# A nanobody against a CBS domain protein

The nanobody covers a largely helical patch of its target, a CBS domain protein from Planctomycetia, where hydrophobic side chains lie among charged ones. All structures and effects on binding here come from computer modelling, not from measurement.

Target: MGTASTTPSALRVSSVMQHPVVKLHETDSIQDAVDQLNENHVSALPVVNDDDQLVGILTVTDLLRLVQDAEQSLEDRMTVYENCFWLTELIRDTLGNNEVTTAMSSKPVTAKPDDPLQRVANLMLDHQVHHIPITTEGKQLVGMVSSVDFVRLAATPA

Starting binder: DVQLVESGGGSVQAGGSLRLSCAASGRTSSINALAWFRQAPGKEREFVVAIILRRGSTSYADSVKGRFTISVDNAKDTVYLQMNSLKPEDTAVYYCAAITLTSVTRKLRFYWGLGTQVTVSS

Computed backbone of the complex, before any changes:
């Protein structure tokens, strides 16, 4: 710590990434995902299969899009006053019971533990994402970096 | 896709009863709700009743509450409408509807039957 550069370009992903990583399984429900996001105070969770291989990432933005898409359908379909309640109930019940794979990003931008941290920052800016899952060979999930990790680094006294 | 076939319509005197059936076929596992709508001559199609299949929750239009009852076969392939205490204003073509919420488009889709005529004479 004393002699090493503290700029993001000098650090490796493995030194900053969150590990062990809180994760979802591909068969978890969207309601399970909401619970996990709330319990862990995070806005995204990586999704894995039975072999701990990354299959996607689920974000709060994905959940908002899901609700927006479903509510747009209501505006196109029915006389509003007699039909709104049961259709809204149907949307909430169906979406919460679906597996996370129906809402997640299935091709998330990823990085490796040995990557320079600056590469992750550039990926976040270029792809307009705030979370980068960290994988090894065979898509094995080993960590995650979020924009909060960069905020934490910036907040640390020199 | 989903195909729906209604039956059980007919003529009945006011105060009488009818039982409508709707058999669903095709991709029935994708159905999230089943409903009945009706359309009287010169009027818009109006909601009668729906059932959300996963929870079994029902919603009835105010004009039919206490008189009509929706039910579903345990296999979810057939929905019924028991219509009691029928009134002349219940005269309409009754349509079965299946509602899906596809995970791909995340939009509601309605599938309609061809309808069955119900006539209630005074």
């Amino acid at each position: 710590m004393g002699t090493a550069s503290t700029t993001p370009s000098a650090l490796r992903v493995s030194s900053v990434m969150q590990h062990p990583v809180v994760k979802l399984h591909e068969t978890d429900s969207i309601q399970d995902a909401v619970d996990q996001l709330n319990e862990n105070h995070v806005s995204a969770l990586p999704v894995v299969n039975d072999d701990d291989q990354l299959v996607g990432i689920l974000t709060v933005t994905d959940l908002l899009r899901l609700v927006q898409d479903a509510e747009q359908s209501l505006e196109d379909r029915m006389t509003v006053y007699e039909n709104c309640f049961w259709l809204t109930e149907l949307i909430r019940d169906t979406l919460g019971n679906n597996e996370v794979t129906t809402a997640m990003s299935s091709k998330p931008v990823t990085a490796k533990p040995d990557d320079p941290l600056q590469r992750v920052a550039n990926l976040m800016l270029d792809h307009q994402v705030h979370h980068i899952p960290i994988t090894t060979e065979g898509k094995q999930l080993v960590g995650m970096v979020s924009s909060v990790d960069f905020v934490r680094l910036a907040a640390t006294p020199a | 896709d989903v195909q729906l076939v209604e039956s059980g319509g007919g003529s009945v005197q006011a105060g009488g009863s009818l039982r409508l059936s709707c058999a669903a076929s095709g991709r029935t596992s994708s159905i999230n709700a089943l409903a009945w709508f009706r359309q009287a001559p010169g009027k818009e199609r109006e909601f009668v009743v729906a059932i959300i299949l996963r929870r079994g929750s029902t919603s009835y239009a105010d004009s039919v509450k206490g008189r009509f009852t929706i039910s579903v076969d345990n296999a979810k392939d057939t929905v019924y409408l028991q219509m009691n205490s029928l009134k002349p204003e219940d005269t309409a073509v009754y349509y079965c509807a299946a509602i899906t919420l596809t995970s791909v488009t995340r939009k509601l889709r309605f599938y309609w039957g061809l309808g069955t005529q119900v006539t209630v004479s005074s």

Numbering is sequential along each chain, not by an antibody scheme. Each candidate is compared with the parent sequence, the best design so far.

## 1. I99F

The binder's Ile99, in CDR3, rests on the target's Trp86 and Leu90. Does I99F hurt predicted binding?

Prediction: Yes, it does. No reliable pose emerges, perhaps because the ring is too bulky here. The parent stays.

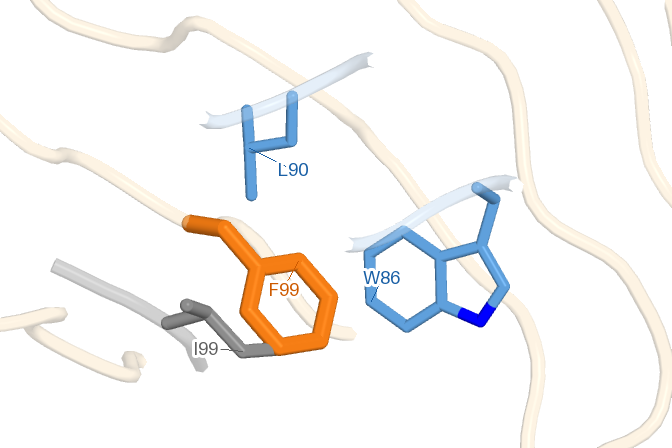
I99F beside target Trp86 and Leu90, with the old side chain gray, the new one orange and target residues blue. Only one of the repeated predictions is pictured each time, with dashes for its possible hydrogen bonds; the text goes by what most predictions agree on, which may be fewer bonds.

## 2. R55E, T102D, S103H

Arg55 in the binder's CDR2 forms a salt bridge with target Asp93. In CDR3, Thr102 has no lasting contact, and Ser103 touches the target's own Thr102. Would the modelled binding be better or worse after these mutations?

Prediction: Better, and this becomes the parent. The pose shifts, and His103 meets target Thr94. Glu55 pairs with target Arg92 but sits near the like-charged Glu89 and Asp93, while Asp102 stays free. No single mutation can be credited.

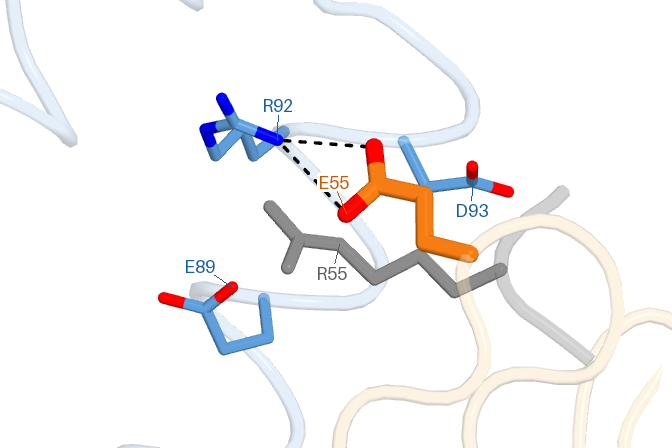
R55E with target Glu89, Arg92 and Asp93.

## 3. T105I

Thr105 in CDR3 only grazes target Gln68. How does T105I fare against the parent?

Prediction: It fares far better and is carried forward. Ile105 also only grazes Gln68, so its own contacts do not explain the gain. The binder repositions, bringing CDR1 residues Asn32, Ala33 and Ala35 onto target Thr94, Leu90 and Trp86, respectively, which may help.

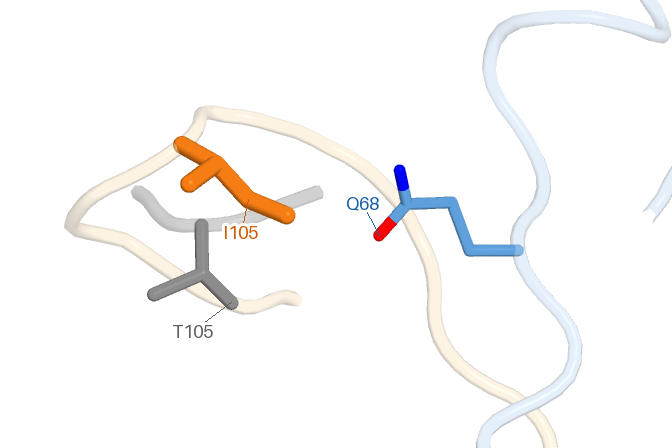
T105I beside target Gln68.

## 4. R106Q

Arg106 in CDR3 brushes target Leu95 and Asn98. Is the R106Q variant expected to bind more tightly or more loosely?

Prediction: Neither; it should bind about as well. Gln106 packs against Leu95 and hydrogen-bonds to Asn98, apparently with little net benefit. The parent stays.

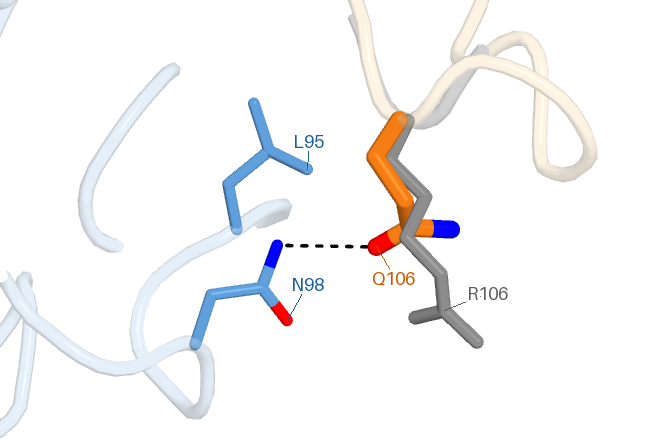
R106Q with target Leu95 and Asn98.

## 5. S57T, L101W, R106K

Ser57 in CDR2 skims target Glu89. In CDR3, Leu101 rests on target Leu95, and Arg106 brushes Leu95 and Asn98. Do these mutations hurt predicted binding?

Prediction: Yes, greatly, and they are dropped. Thr57 has no lasting contact, Trp101 covers target Thr94 and Leu95, and Lys106 grazes Leu66. The large indole may drive the accompanying shift, which pulls binder Ala35 off target Trp86.

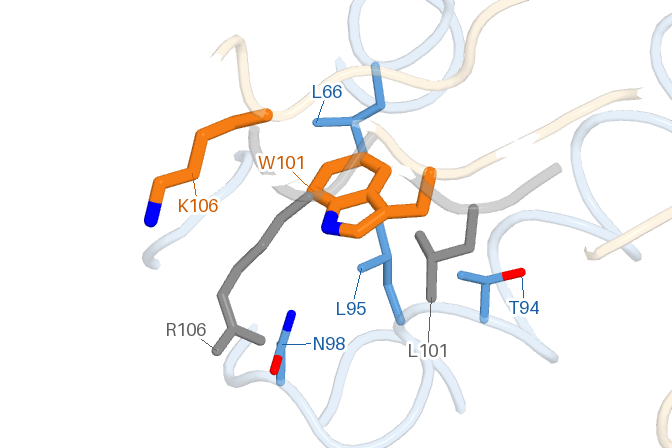
L101W and R106K with target Leu66, Thr94, Leu95 and Asn98.

## 6. I52V, S59A, F110Y

In CDR2, Ile52 lies on target Glu89 and Leu90, and Ser59 on Trp86. Phe110 in CDR3 nestles among target Val67, Asp69, Tyr81, Trp86 and Leu87, with backbone hydrogen bonds to Gln68 and Ala70. Would modelled binding be better or worse?

Prediction: Far worse, with no dependable pose, so the parent stays. A hydroxyl may suit the mostly hydrophobic pocket poorly, though trimming CDR2 could also matter.

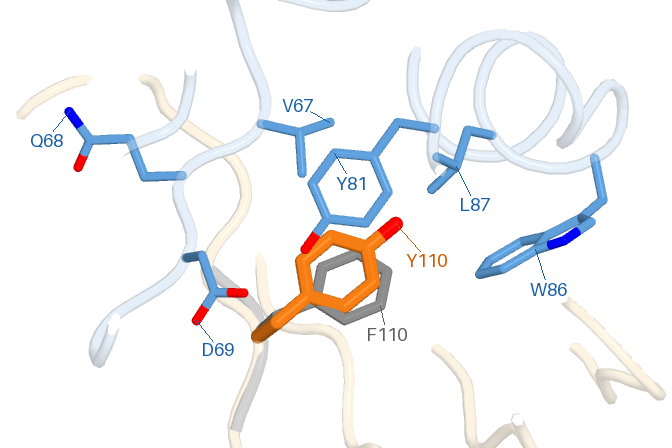
F110Y laid onto the parent's pose, with target Val67, Gln68, Asp69, Tyr81, Trp86 and Leu87.

## 7. K107V

Lys107 in CDR3 lies across target Leu66 and Gln68. How does K107V compare with the parent?

Prediction: It fares far worse and is dropped. Val107 hardly reaches Gln68, the pose moves, and binder Leu108 loses target Thr94. Lysine's long, unbranched chain probably provides packing that valine cannot.

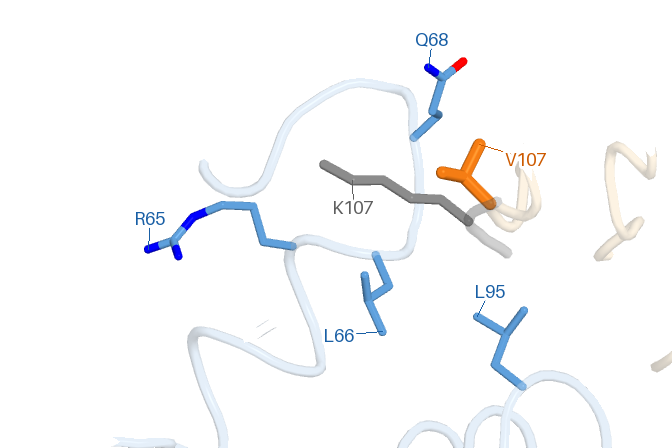
K107V with target Arg65, Leu66, Gln68 and Leu95.

## 8. I105V, R109L, F110Y

In CDR3, Ile105 grazes target Gln68, Arg109 grazes Gln68 and Ala70, and Phe110 fills the pocket by Trp86. Is this variant expected to bind more tightly or more loosely?

Prediction: Far more loosely, and the parent stays. The model finds no convincing pose. Tyr110 is again a suspect, but is never tested alone.

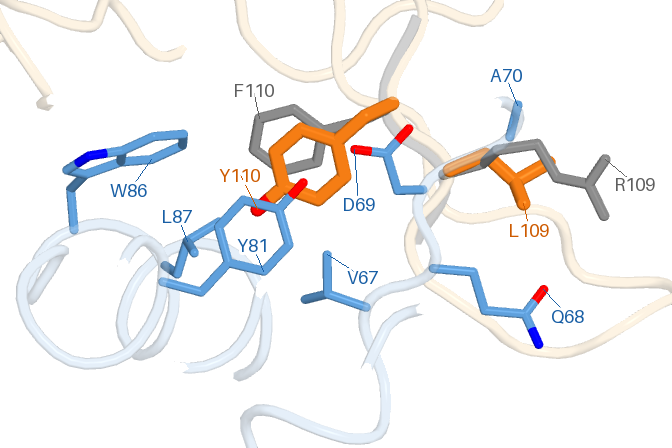
F110Y and R109L laid onto the parent's pose, near target Gln68, Ala70, Tyr81 and Trp86.

## 9. I52T, L108G, Y111F

Ile52 in CDR2 contacts target Glu89 and Leu90. In CDR3, Leu108 packs against target Val67, Leu90, Ile91 and Thr94 while its backbone bonds to Leu66 and Gln68, and Tyr111 touches Ala70. Do these mutations hurt predicted binding?

Prediction: Yes, severely, so none is kept. No reliable pose remains. Glycine plausibly removes a hydrophobic anchor and loosens the paired backbone, although Thr52 may share the blame.

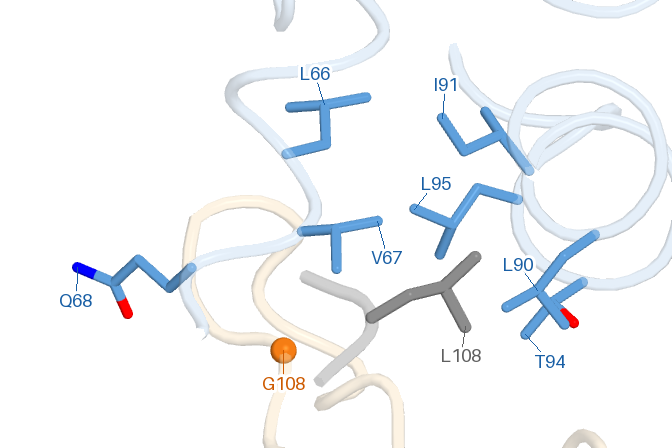
L108G with target Leu66, Val67, Gln68, Leu90, Ile91, Thr94 and Leu95.

## 10. I99F, L108F, R109I

In CDR3, Ile99 sits on target Trp86 and Leu90, Leu108 grips the Val67 strand and neighboring helix, and Arg109 skims Gln68 and Ala70. Would modelled binding be better or worse?

Prediction: Far worse, so the parent stays. In a shifted pose, Phe99 touches target Leu90 and Ile91, and Ile109 grazes Ser73. Phe108 makes hydrophobic contacts but loses the backbone bonds to Leu66 and Gln68. The added rings probably crowd the interface.

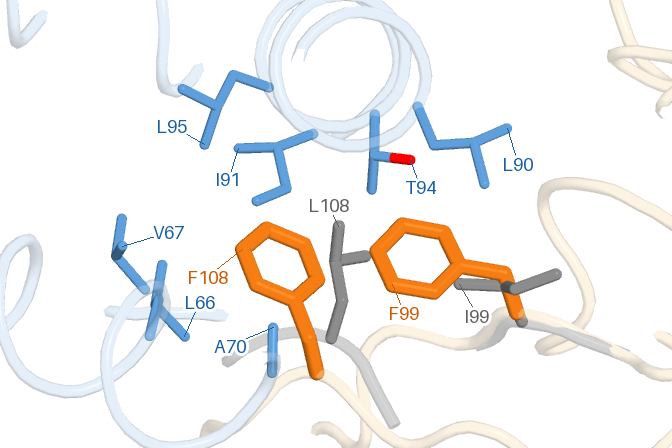
L108F and I99F, with the old binder laid onto the new pose, near target Leu66, Leu90, Ile91 and Thr94.

## 11. I105N, K107L, F110Q

Within CDR3, Ile105 brushes target Gln68, Lys107 spans Leu66 and Gln68, and Phe110 occupies the pocket by Trp86. How does this candidate fare?

Prediction: Far worse, with no trustworthy pose, and it is discarded. A polar amide seems a poor substitute for the pocket's ring, but the other changes also hit sensitive positions.

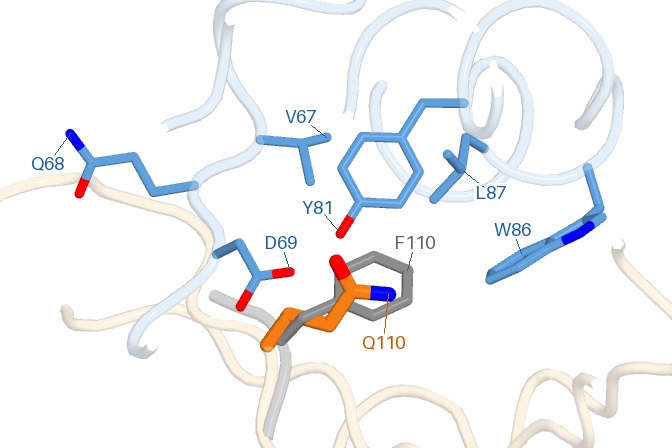
F110Q laid onto the parent's pose, with target Val67, Gln68, Asp69, Tyr81, Trp86 and Leu87.

## 12. I99V, R106Q, R109W

In CDR3, Ile99 rests on target Trp86 and Leu90, Arg106 brushes Leu95 and Asn98, and Arg109 skims Gln68 and Ala70. Is this variant expected to bind more tightly or more loosely?

Prediction: More tightly, and it becomes the parent. Val99 keeps the same partners, Gln106 hydrogen-bonds to Asn98, and Trp109 lies along target Gln68, Asp69 and Ala70. Binder Arg45 gains a salt bridge to target Glu71. Since R106Q alone changed little, the indole's broad face or the smaller valine is the likelier cause.

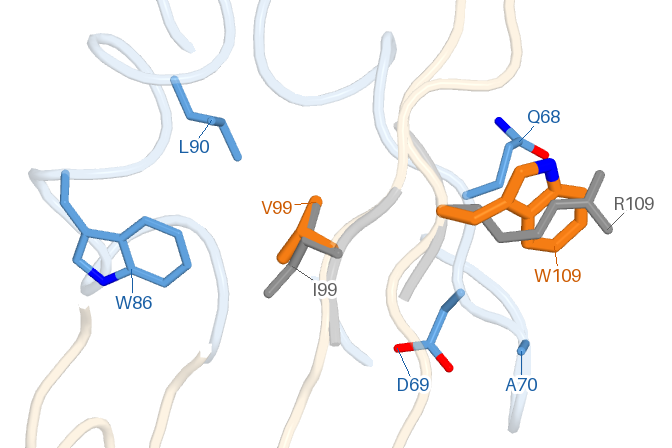
R109W and I99V with target Gln68, Asp69, Ala70, Trp86 and Leu90.

## 13. A35W, V99P, K107L

Ala35 in CDR1 touches target Trp86. In CDR3, Val99 contacts target Trp86 and Leu90, and Lys107 spans Leu66 and Gln68. Do these mutations hurt predicted binding?

Prediction: Yes, greatly, and the parent stays. No credible pose forms. Tryptophan may not fit, proline may distort CDR3, and leucine lacks lysine's reach.

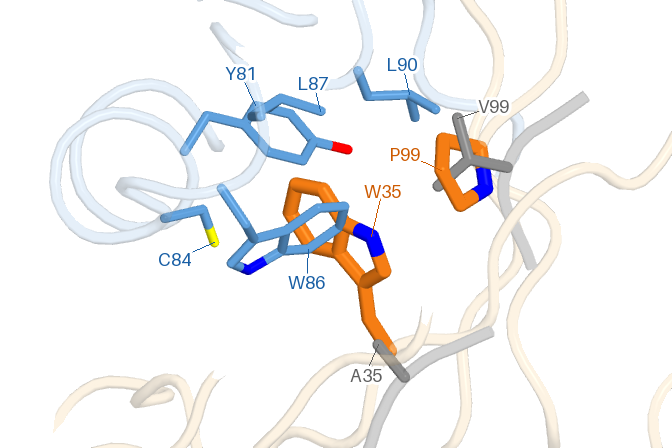
A35W and V99P laid onto the parent's pose, with target Tyr81, Cys84, Trp86, Leu87 and Leu90.

## 14. V99I, Q106L, W109R

In CDR3, Val99 contacts target Trp86 and Leu90, Gln106 touches Leu95 and bonds to Asn98, and Trp109 covers Gln68 to Ala70. Would modelled binding be better or worse?

Prediction: Worse, so the parent stays. Ile99 keeps the same partners, but Leu106 loses the hydrogen bond and Arg109 only grazes Gln68. This fits a benefit from Trp109 without isolating it.

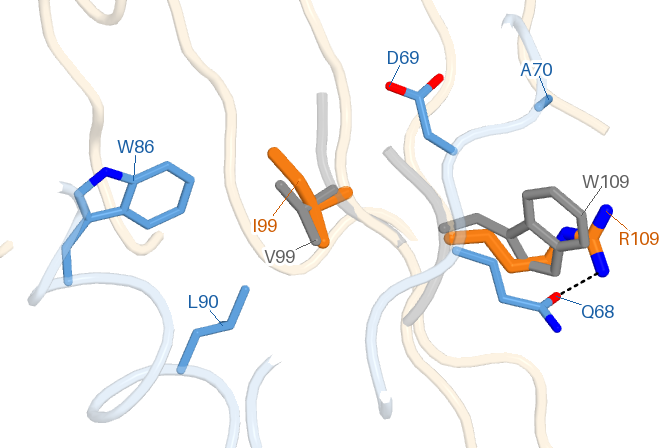
W109R and V99I with target Gln68, Asp69, Ala70, Trp86 and Leu90.

## 15. E55T, L101T, Y111F

Glu55 in CDR2 sits near the target's like-charged Asp93. In CDR3, Leu101 lies on target Thr94 and Leu95, and Tyr111 on Ala70. How does this candidate fare?

Prediction: About equally, and the parent stays. Thr55 loses target contact, Thr101 only brushes its partners, and Phe111 retains Ala70. Relief from repulsion may offset the lost packing.

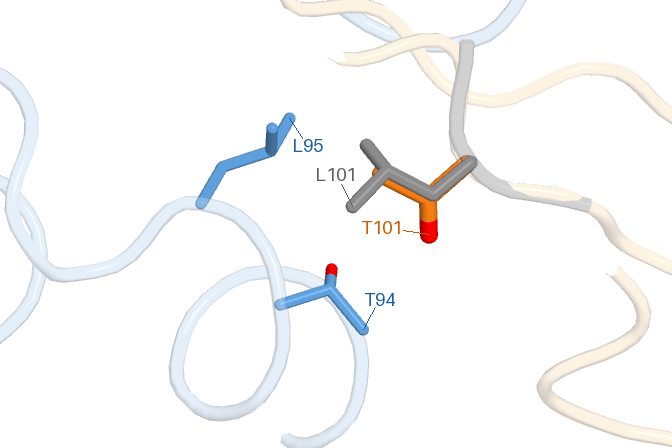
L101T with target Thr94 and Leu95.

## What does this target want from a binder?

Candidate 12 is the best overall and is predicted to bind far better than the start. It carries R55E, I99V, T102D, S103H, T105I, R106Q and R109W.

Final binder: DVQLVESGGGSVQAGGSLRLSCAASGRTSSINALAWFRQAPGKEREFVVAIILREGSTSYADSVKGRFTISVDNAKDTVYLQMNSLKPEDTAVYYCAAVTLDHVIQKLWFYWGLGTQVTVSS

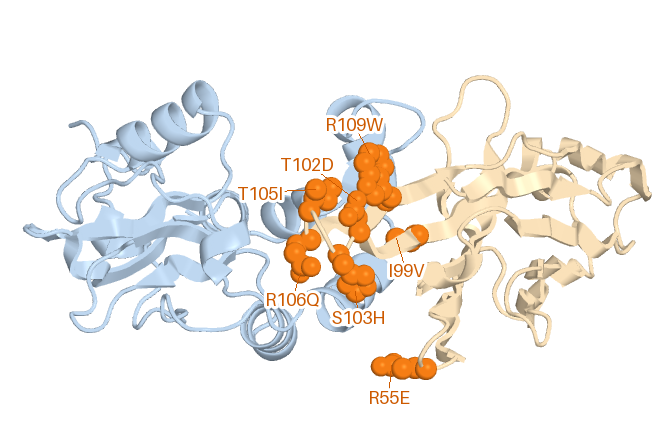
The final complex, with the target pale blue, the binder pale orange and side chains that differ from the start as orange spheres.

The predictions favor a CDR3 whose backbone pairs with the target from Leu66 to Ala70. Binder Leu108 and Phe110 supply hydrophobic anchors, Lys107 supplies reach, and Trp109 offers a broad aromatic face. Isoleucine is strongly favored over threonine at binder position 105, despite little direct contact.

Against target Trp86 and Leu90, the predictions favor compact or aliphatic binder residues: Ala33, Ala35, Ile52 and valine or isoleucine at 99. Binder positions 55, 106 and 111 seem more forgiving.

The clearest changes to avoid in the binder are phenylalanine at 99 and valine at 107, each unfavorable alone. Polar groups at 110, glycine or phenylalanine at 108, smaller residues at 52 and tryptophan at 35 or 101 also look risky, though they appear only in combination with other mutations.